The target was a transcriptional regulator domain protein from the Acinetobacter calcoaceticus/baumannii complex.

Target sequence: MGSLYEYFKNKEEIYDAMNHYFVSEILDMIKELTPTILELELEPVIEMIFYTFSDLLKKNNDRYLTVLRYAGELQYDKYIPKIEQALMEVIMKYMMHNPKYLKINNLPVITYICINSGIFNVARHLILPNPFISFDEMVQGLTTMIMSYINTEMAKSEDQS

Starting minibinder sequence: RRRARRRLRRILRRLARRRRRRHGHHGHHDDDDMDIIANLAWFAYYLINGGSPSISPSTMEELLDLLAEIVDNDDFDEDLINRFIELFRRVL

Computed backbone of the complex, before any changes:
């Protein structure tokens, strides 16, 4: 019990510290990105978030991939909500600087779906050793999906006015 | 924190009553206005329940004061909404 228990406890503590650092790097990236995106059109904003995150991962490729693979199995409930909250706050700030989107009827539903879809697809793509599609193809597909959804909801609001 | 949540719930109940009244009236412009107000209220709800470290208790009260005034006003008050938006921009 003693040495075996302490071994597993110390390993979990090490992975928890790595996850905490990785998440804080993501949160810092989001914070640094925010002033740049507020004046951009929505489509470039979506792409910039994905590719800035990709650049963060490339700087520390082996280290962050190891963390992502272990976090997805052990600590998902602890760290994903922090990333969700940071992305939601960026989106809220963006929409306050671009108020035309505030008239969308289902805005909470849209933001929930888009944020969670983005997080899941990025995480899934990075964990897989031989993904069927490239990262660029995934980002283009997600961006098209998100833009189509938002444009459809914007058109509904304008047709009803 | 609990006081802010209770106050927000009262604001949301008043908004729900206004939305029921507006659905009984003619005019899609009124629906757009109510969607804007509902989305602002949802953003306030998210900040309060998410426990954002970037918002102080006094700023939270200021947001709730503006939101309550927006919801209490029968007409769409663009000035109040712009003041809410400007304060929100500074919070995040």
């Amino acid at each position: 019990m003693g040495s075996l228990y302490e071994y597993f406890k110390n390993k979990e503590e090490i992975y928890d510290a790595m996850n905490h650092y990785f998440v804080s790097e993501i949160l810092d990236m989001i914070k640094e990105l925010t002033p740049t995106i507020l004046e951009l059109e929505l489509e470039p904003v979506i792409e910039m978030i994905f590719y800035t995150f990709s650049d963060l991962l490339k700087k520390n490729n082996d280290r962050y991939l190891t963390v992502l693979r272990y976090a997805g199995e052990l600590q998902y409930d602890k760290y994903i909500p922090k990333i969700e909250q940071a992305l939601m706050e960026v989106i809220m700030k963006y929409m306050m600087h671009n108020p035309k989107y505030l008239k969308i009827n289902n805005l909470p539903v849209i933001t929930y779906i888009c944020i969670n879809s983005g997080i899941f697809n990025v995480a899934r793509h990075l964990i897989l050793p031989n993904p069927f599609i490239s990262f660029d193809e995934m980002v283009q597909g997600l961006t098209t999906m998100i833009m189509s959804y938002i444009n459809t909801e914007m058109a509904k609001s304008e047709d009803q006015s | 924190r609990r006081r802010a949540r209770r106050r927000l719930r009262r604001i949301l109940r008043r908004l729900a009553r206004r939305r029921r009244r507006r659905h009984g009236h003619h005019g899609h412009h009124d629906d757009d206005d109510m969607d804007i107000i509902a989305n602002l209220a949802w953003f306030a709800y998210y900040l309060i329940n998410g426990g954002s470290p970037s918002i102080s208790p006094s700023t939270m009260e200021e947001l709730l004061d503006l939101l309550a005034e927006i919801v209490d006003n029968d007409d769409f008050d663009e000035d109040l909404i712009n003041r809410f938006i400007e304060l929100f921009r500074r919070v995040l």

Every structure here was predicted, and every verdict on binding came from computed assessments of those structures rather than from measurement.

The first step, M60L in the binder's third helix, left predicted affinity essentially unchanged. Neither methionine nor leucine made steady contact with the target, so the interface had little to gain from the exchange. The starting design was kept.

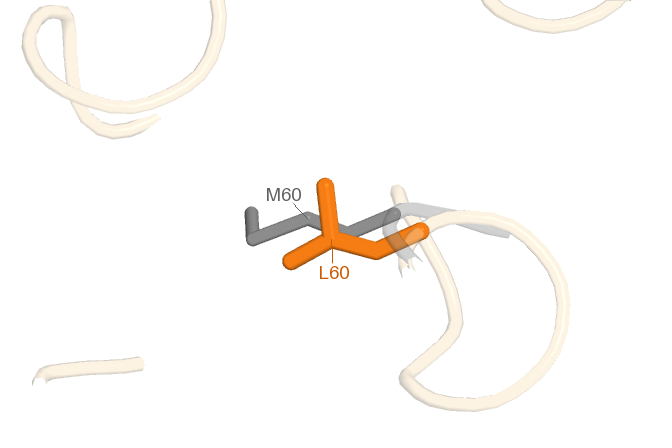
M60L, with no target residue near enough to draw; in all close-ups the old side chain is gray, the new one orange and target residues blue. Here and below, any dashes link polar atoms that lie close in one sampled model; the description keeps to bonds found in a majority of the models.

The second step combined N39D, R89L and L92F, and was strongly disfavored by the calculation. The variant could not be placed reliably on the target. In the starting design, N39 of the binder's second helix hydrogen-bonded to the backbone of target L102 and I104, R89 of the fourth helix did so to the backbone of target M96, and the terminal L92 lay against target E89, M92 and K93. Aspartate lacks asparagine's hydrogen-bond donor and leucine has no polar group, so lost backbone bonds were a plausible cause, although no mutation was isolated.

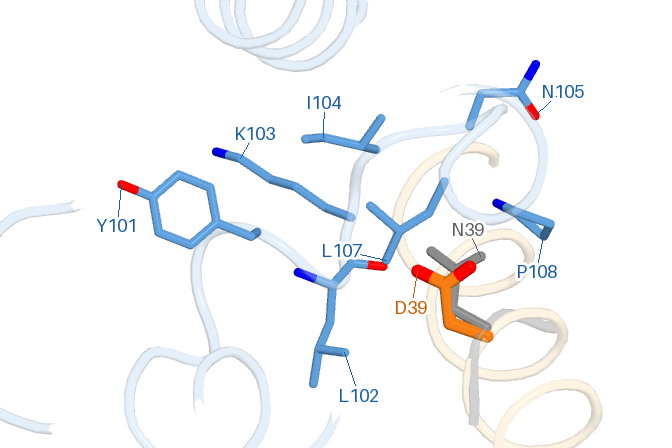
N39D, laid onto the earlier pose, beside target residues Y101 to N105, L107 and P108.

Next, R19W, D35G and L40Y together were predicted to weaken binding greatly, again leaving no trustworthy pose. Binder R19 had only grazed target N105, whereas D35 had touched target K103 and N105, and L40 had rested on target M96 and L102. Tyrosine may have been too bulky for that hydrophobic patch, and glycine may have destabilized the second helix.

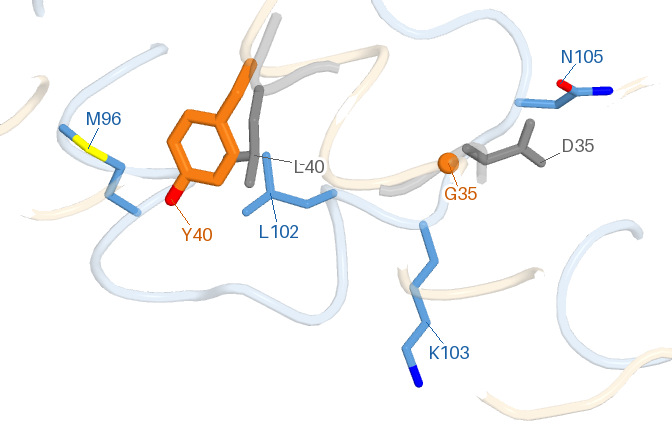
L40Y and D35G with target M96, L102, K103 and N105.

With L92I, the fourth step, predicted affinity stayed about level. Isoleucine lost the contact with target E89 but kept those with target M92 and K93, including a backbone hydrogen bond to the latter. The binder's last position seemed to tolerate a change in branching, and the starting design remained the best design so far.

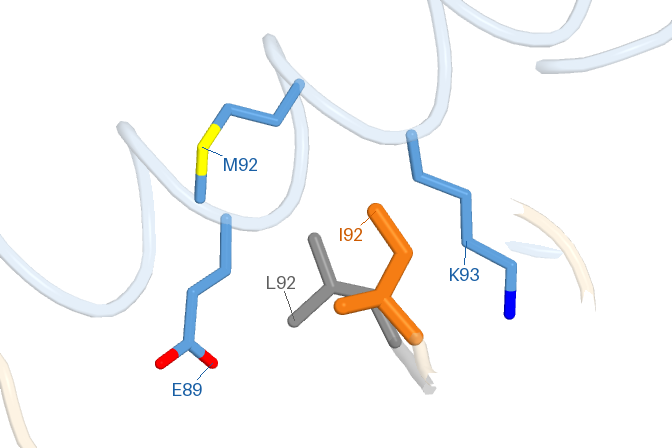
L92I with target E89, M92 and K93.

The fifth step, H28A, L40E and F88L, gave lower predicted affinity. Alanine gave up a loop contact with target Q160. Glutamate still reached target M96 and L102, but put a charge against nonpolar side chains. At binder position 88, phenylalanine had spanned target M92 and M96, while leucine reached only M96. Either of the last two changes could have eroded the hydrophobic center of the interface.

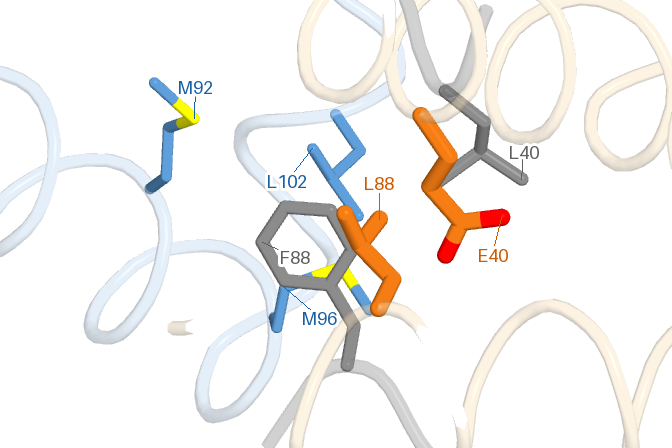
L40E and F88L with target M92, M96 and L102.

W42F, in the binder's second helix, was predicted to strengthen binding. Tryptophan had met target M88, P108 and T111; phenylalanine kept the first two and exchanged T111 for L107. The smaller, wholly nonpolar ring probably fitted this hydrophobic surface better, and the gain came even though binder R89 lost its hydrogen bond to the target M96 backbone. This variant became the best design so far.

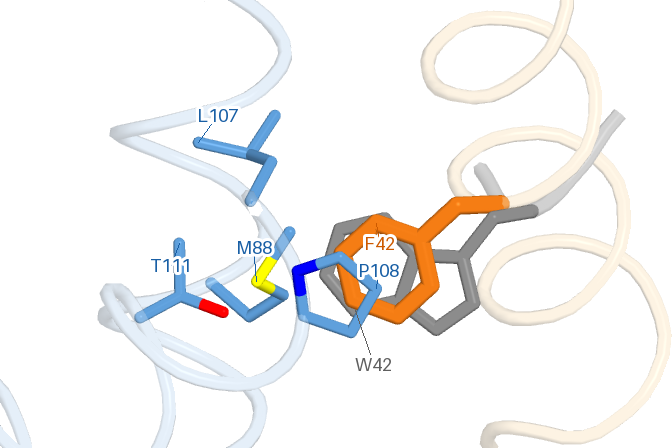
W42F with target M88, L107, P108 and T111.

In the seventh step, the calculation disfavored F42H, R89Q and L92V, and they were dropped. Histidine, more polar than phenylalanine, retained only target P108. Glutamine bonded to the target M96 backbone but lost arginine's contact and hydrogen bond with target H97, while valine touched target E89 in place of M92. Reduced cover of the target's methionines was one possible explanation.

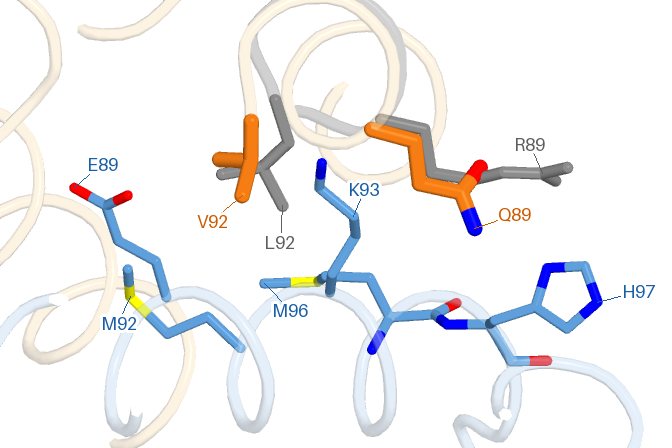
L92V and R89Q with target E89, M92, K93, M96 and H97.

Predicted affinity was far lower with F88R alone, and no dependable complex emerged. The phenylalanine, in the binder's fourth helix, had lain across target M92 and M96. Methionines pair well with aromatic rings but offer nothing to offset a buried charge, which likely explained why arginine fared so poorly.

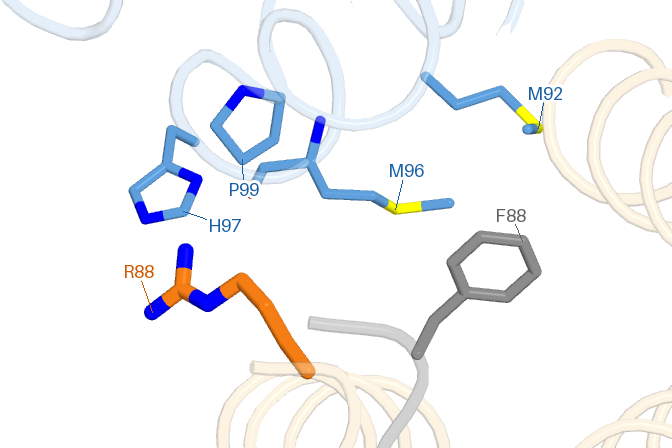
F88R, laid onto the earlier pose, with target M92, M96, H97 and P99.

The ninth step brought D32A, I36T and L92M, which the calculation favored. Binder position 32 gave up a contact with target S157 and a hydrogen bond to the target E158 backbone, and touched target K103 instead. Threonine at 36 kept target L102 but lost K103. The flexible terminal methionine reached target E89 as well as M92 and K93, to which leucine had been confined in the W42F design. Removing an acid from an already acidic stretch of the binder may have helped, but the contacts did not single out a cause. All three mutations were carried forward.

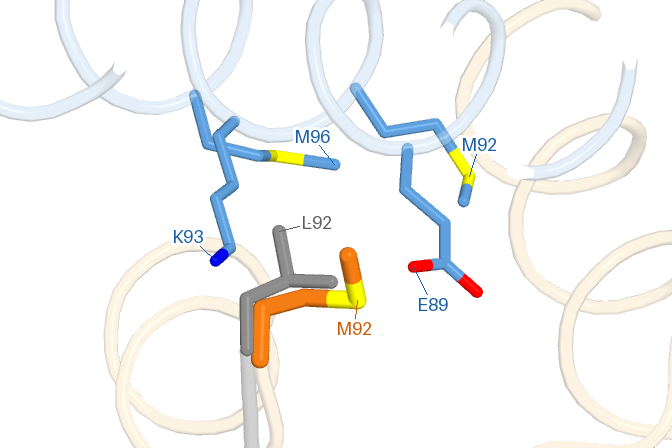
L92M with target E89, M92, K93 and M96.

A4L, D30T and D35A followed, and predicted affinity was higher. Binder positions 4 and 30 had no steady target contact before or after. Alanine at 35 kept target K103 but lost aspartate's contact with N105 and hydrogen bond to S157, so the contacts did not explain the gain. Alanine's preference for helices, or less crowding of negative charge, may have contributed. This variant was now the best design so far.

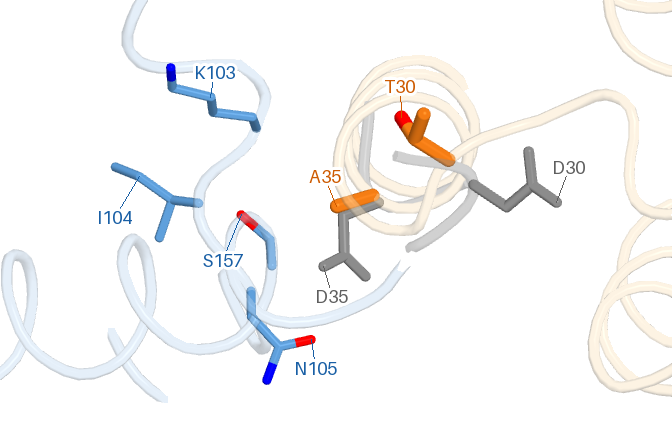
D35A and D30T with target K103, I104, N105 and S157.

The eleventh step, R22M, I85A and F88D, was predicted to weaken binding severely. Binder position 22 stayed clear of the target. I85 had covered target M96, P99 and L102, whereas alanine merely brushed M96. Aspartate at 88 left the two target methionines for a salt bridge with target K93, and binder F43 and Y46 each lost a methionine contact. The new ion pair apparently could not repay so much lost hydrophobic packing.

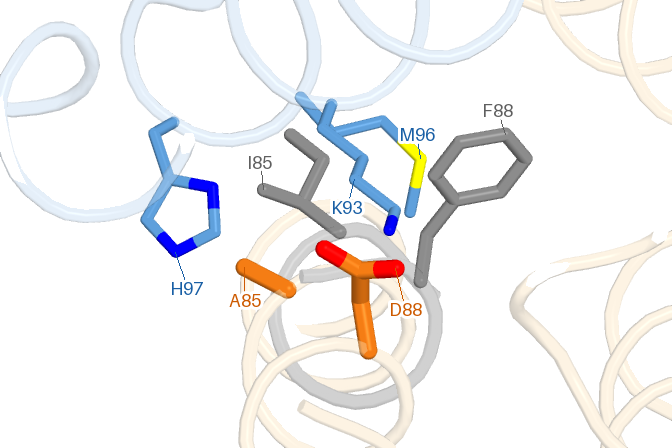
I85A and F88D, with the old binder laid onto the new pose, near target K93, M96 and H97.

D31E made no appreciable difference to predicted binding and was not retained. The longer acid, at the start of the binder's second helix, touched target S157 instead of Q160. This peripheral contact with the target's C-terminal end appeared to be interchangeable.

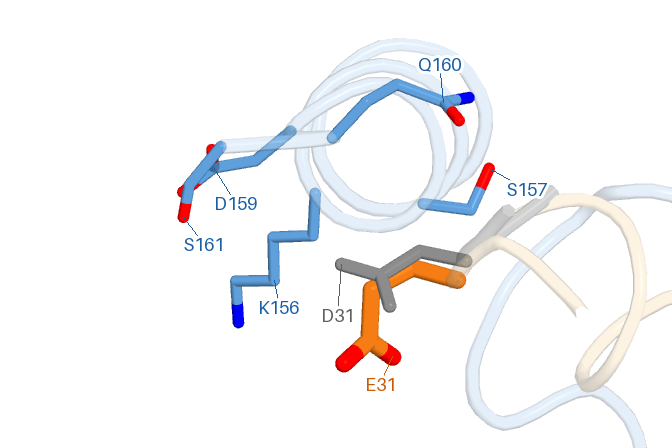
D31E with target K156, S157, D159, Q160 and S161.

The thirteenth step, F42M, lowered predicted affinity. In the best design so far, the ring touched target M88 and P108; methionine kept only P108. Nearby, binder F43 traded target L107 for L102, and binder Y46 lost target Q85. Hydrophobicity alone thus seemed insufficient, and a rigid ring may have been needed to bridge M88 and P108.

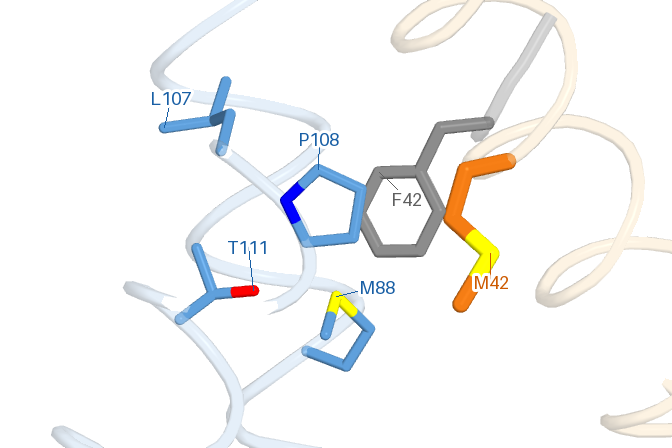
F42M with target M88, L107, P108 and T111.

The calculation then disfavored A35I, I85F and R89W. Isoleucine at 35 added target N105 and S157 to its contacts, and phenylalanine at 85 met the same residues as before. Tryptophan at 89 additionally reached target L38 and K93, but lost the hydrogen bond to target H97. That loss, or crowding by the larger side chains, may have outweighed the broader contact.

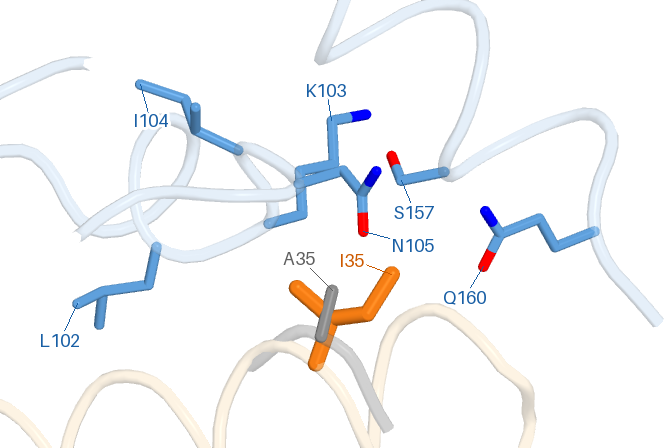
A35I with target L102, K103, I104, N105, S157 and Q160.

T36I, which restored the original residue, was neutral in the calculation and was not adopted. Isoleucine regained target K103 alongside L102 to no evident benefit. This suggested that the ninth step had owed more to D32A, L92M or both than to I36T.

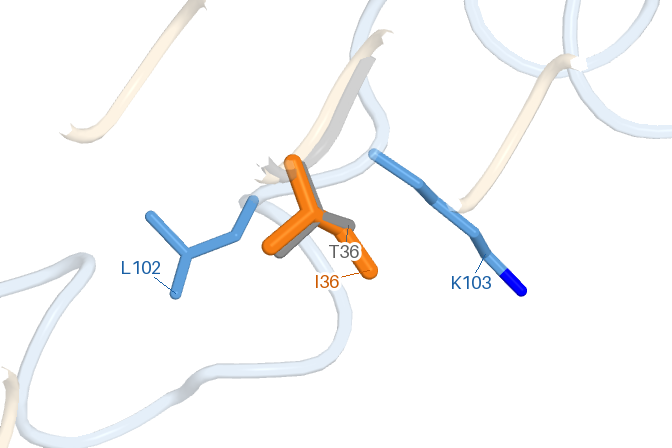
T36I with target L102 and K103.

The best design overall was therefore that of the tenth step, carrying A4L, D30T, D32A, D35A, I36T, W42F and L92M. Its interface was modelled with confidence, and its predicted affinity was far higher than at the start.

Final sequence: RRRLRRRLRRILRRLARRRRRRHGHHGHHTDADMATIANLAFFAYYLINGGSPSISPSTMEELLDLLAEIVDNDDFDEDLINRFIELFRRVM

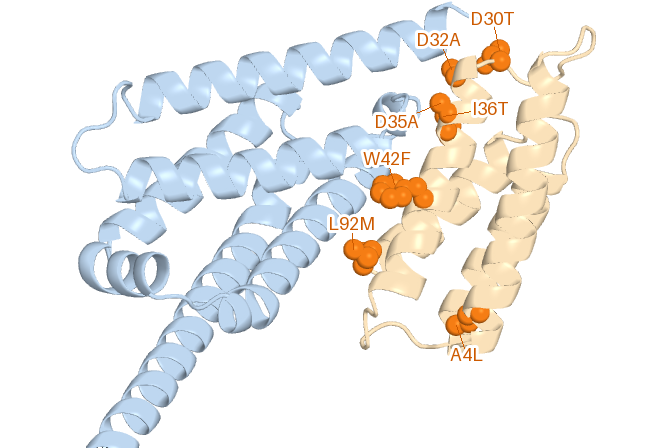
The final complex, with the target pale blue, the binder pale orange and side chains differing from the start as orange spheres.

Overall, the predictions favored a binder that covered the target's methionine-rich helix (M88, M92, M95 and M96) and the adjoining L102, L107 and P108 with nonpolar side chains. Binder L40, F43, Y46, I85 and F88 supplied much of that cover, although F43 and Y46 were never varied. At position 42, phenylalanine was preferred to both tryptophan and methionine. Binder N39 and R89 provided hydrogen bonds to the target's L102 and I104 backbone and to H97; variants replacing them were all disfavored, though always with other mutations present. At the edge, the favored designs had alanine rather than aspartate at 32 and 35, either threonine or isoleucine at 36, and methionine at 92. The calculations argued most clearly against charge at 88 and, less directly, against charge or bulk at 40, a small residue at 85, and enlarging side chains merely to add contacts.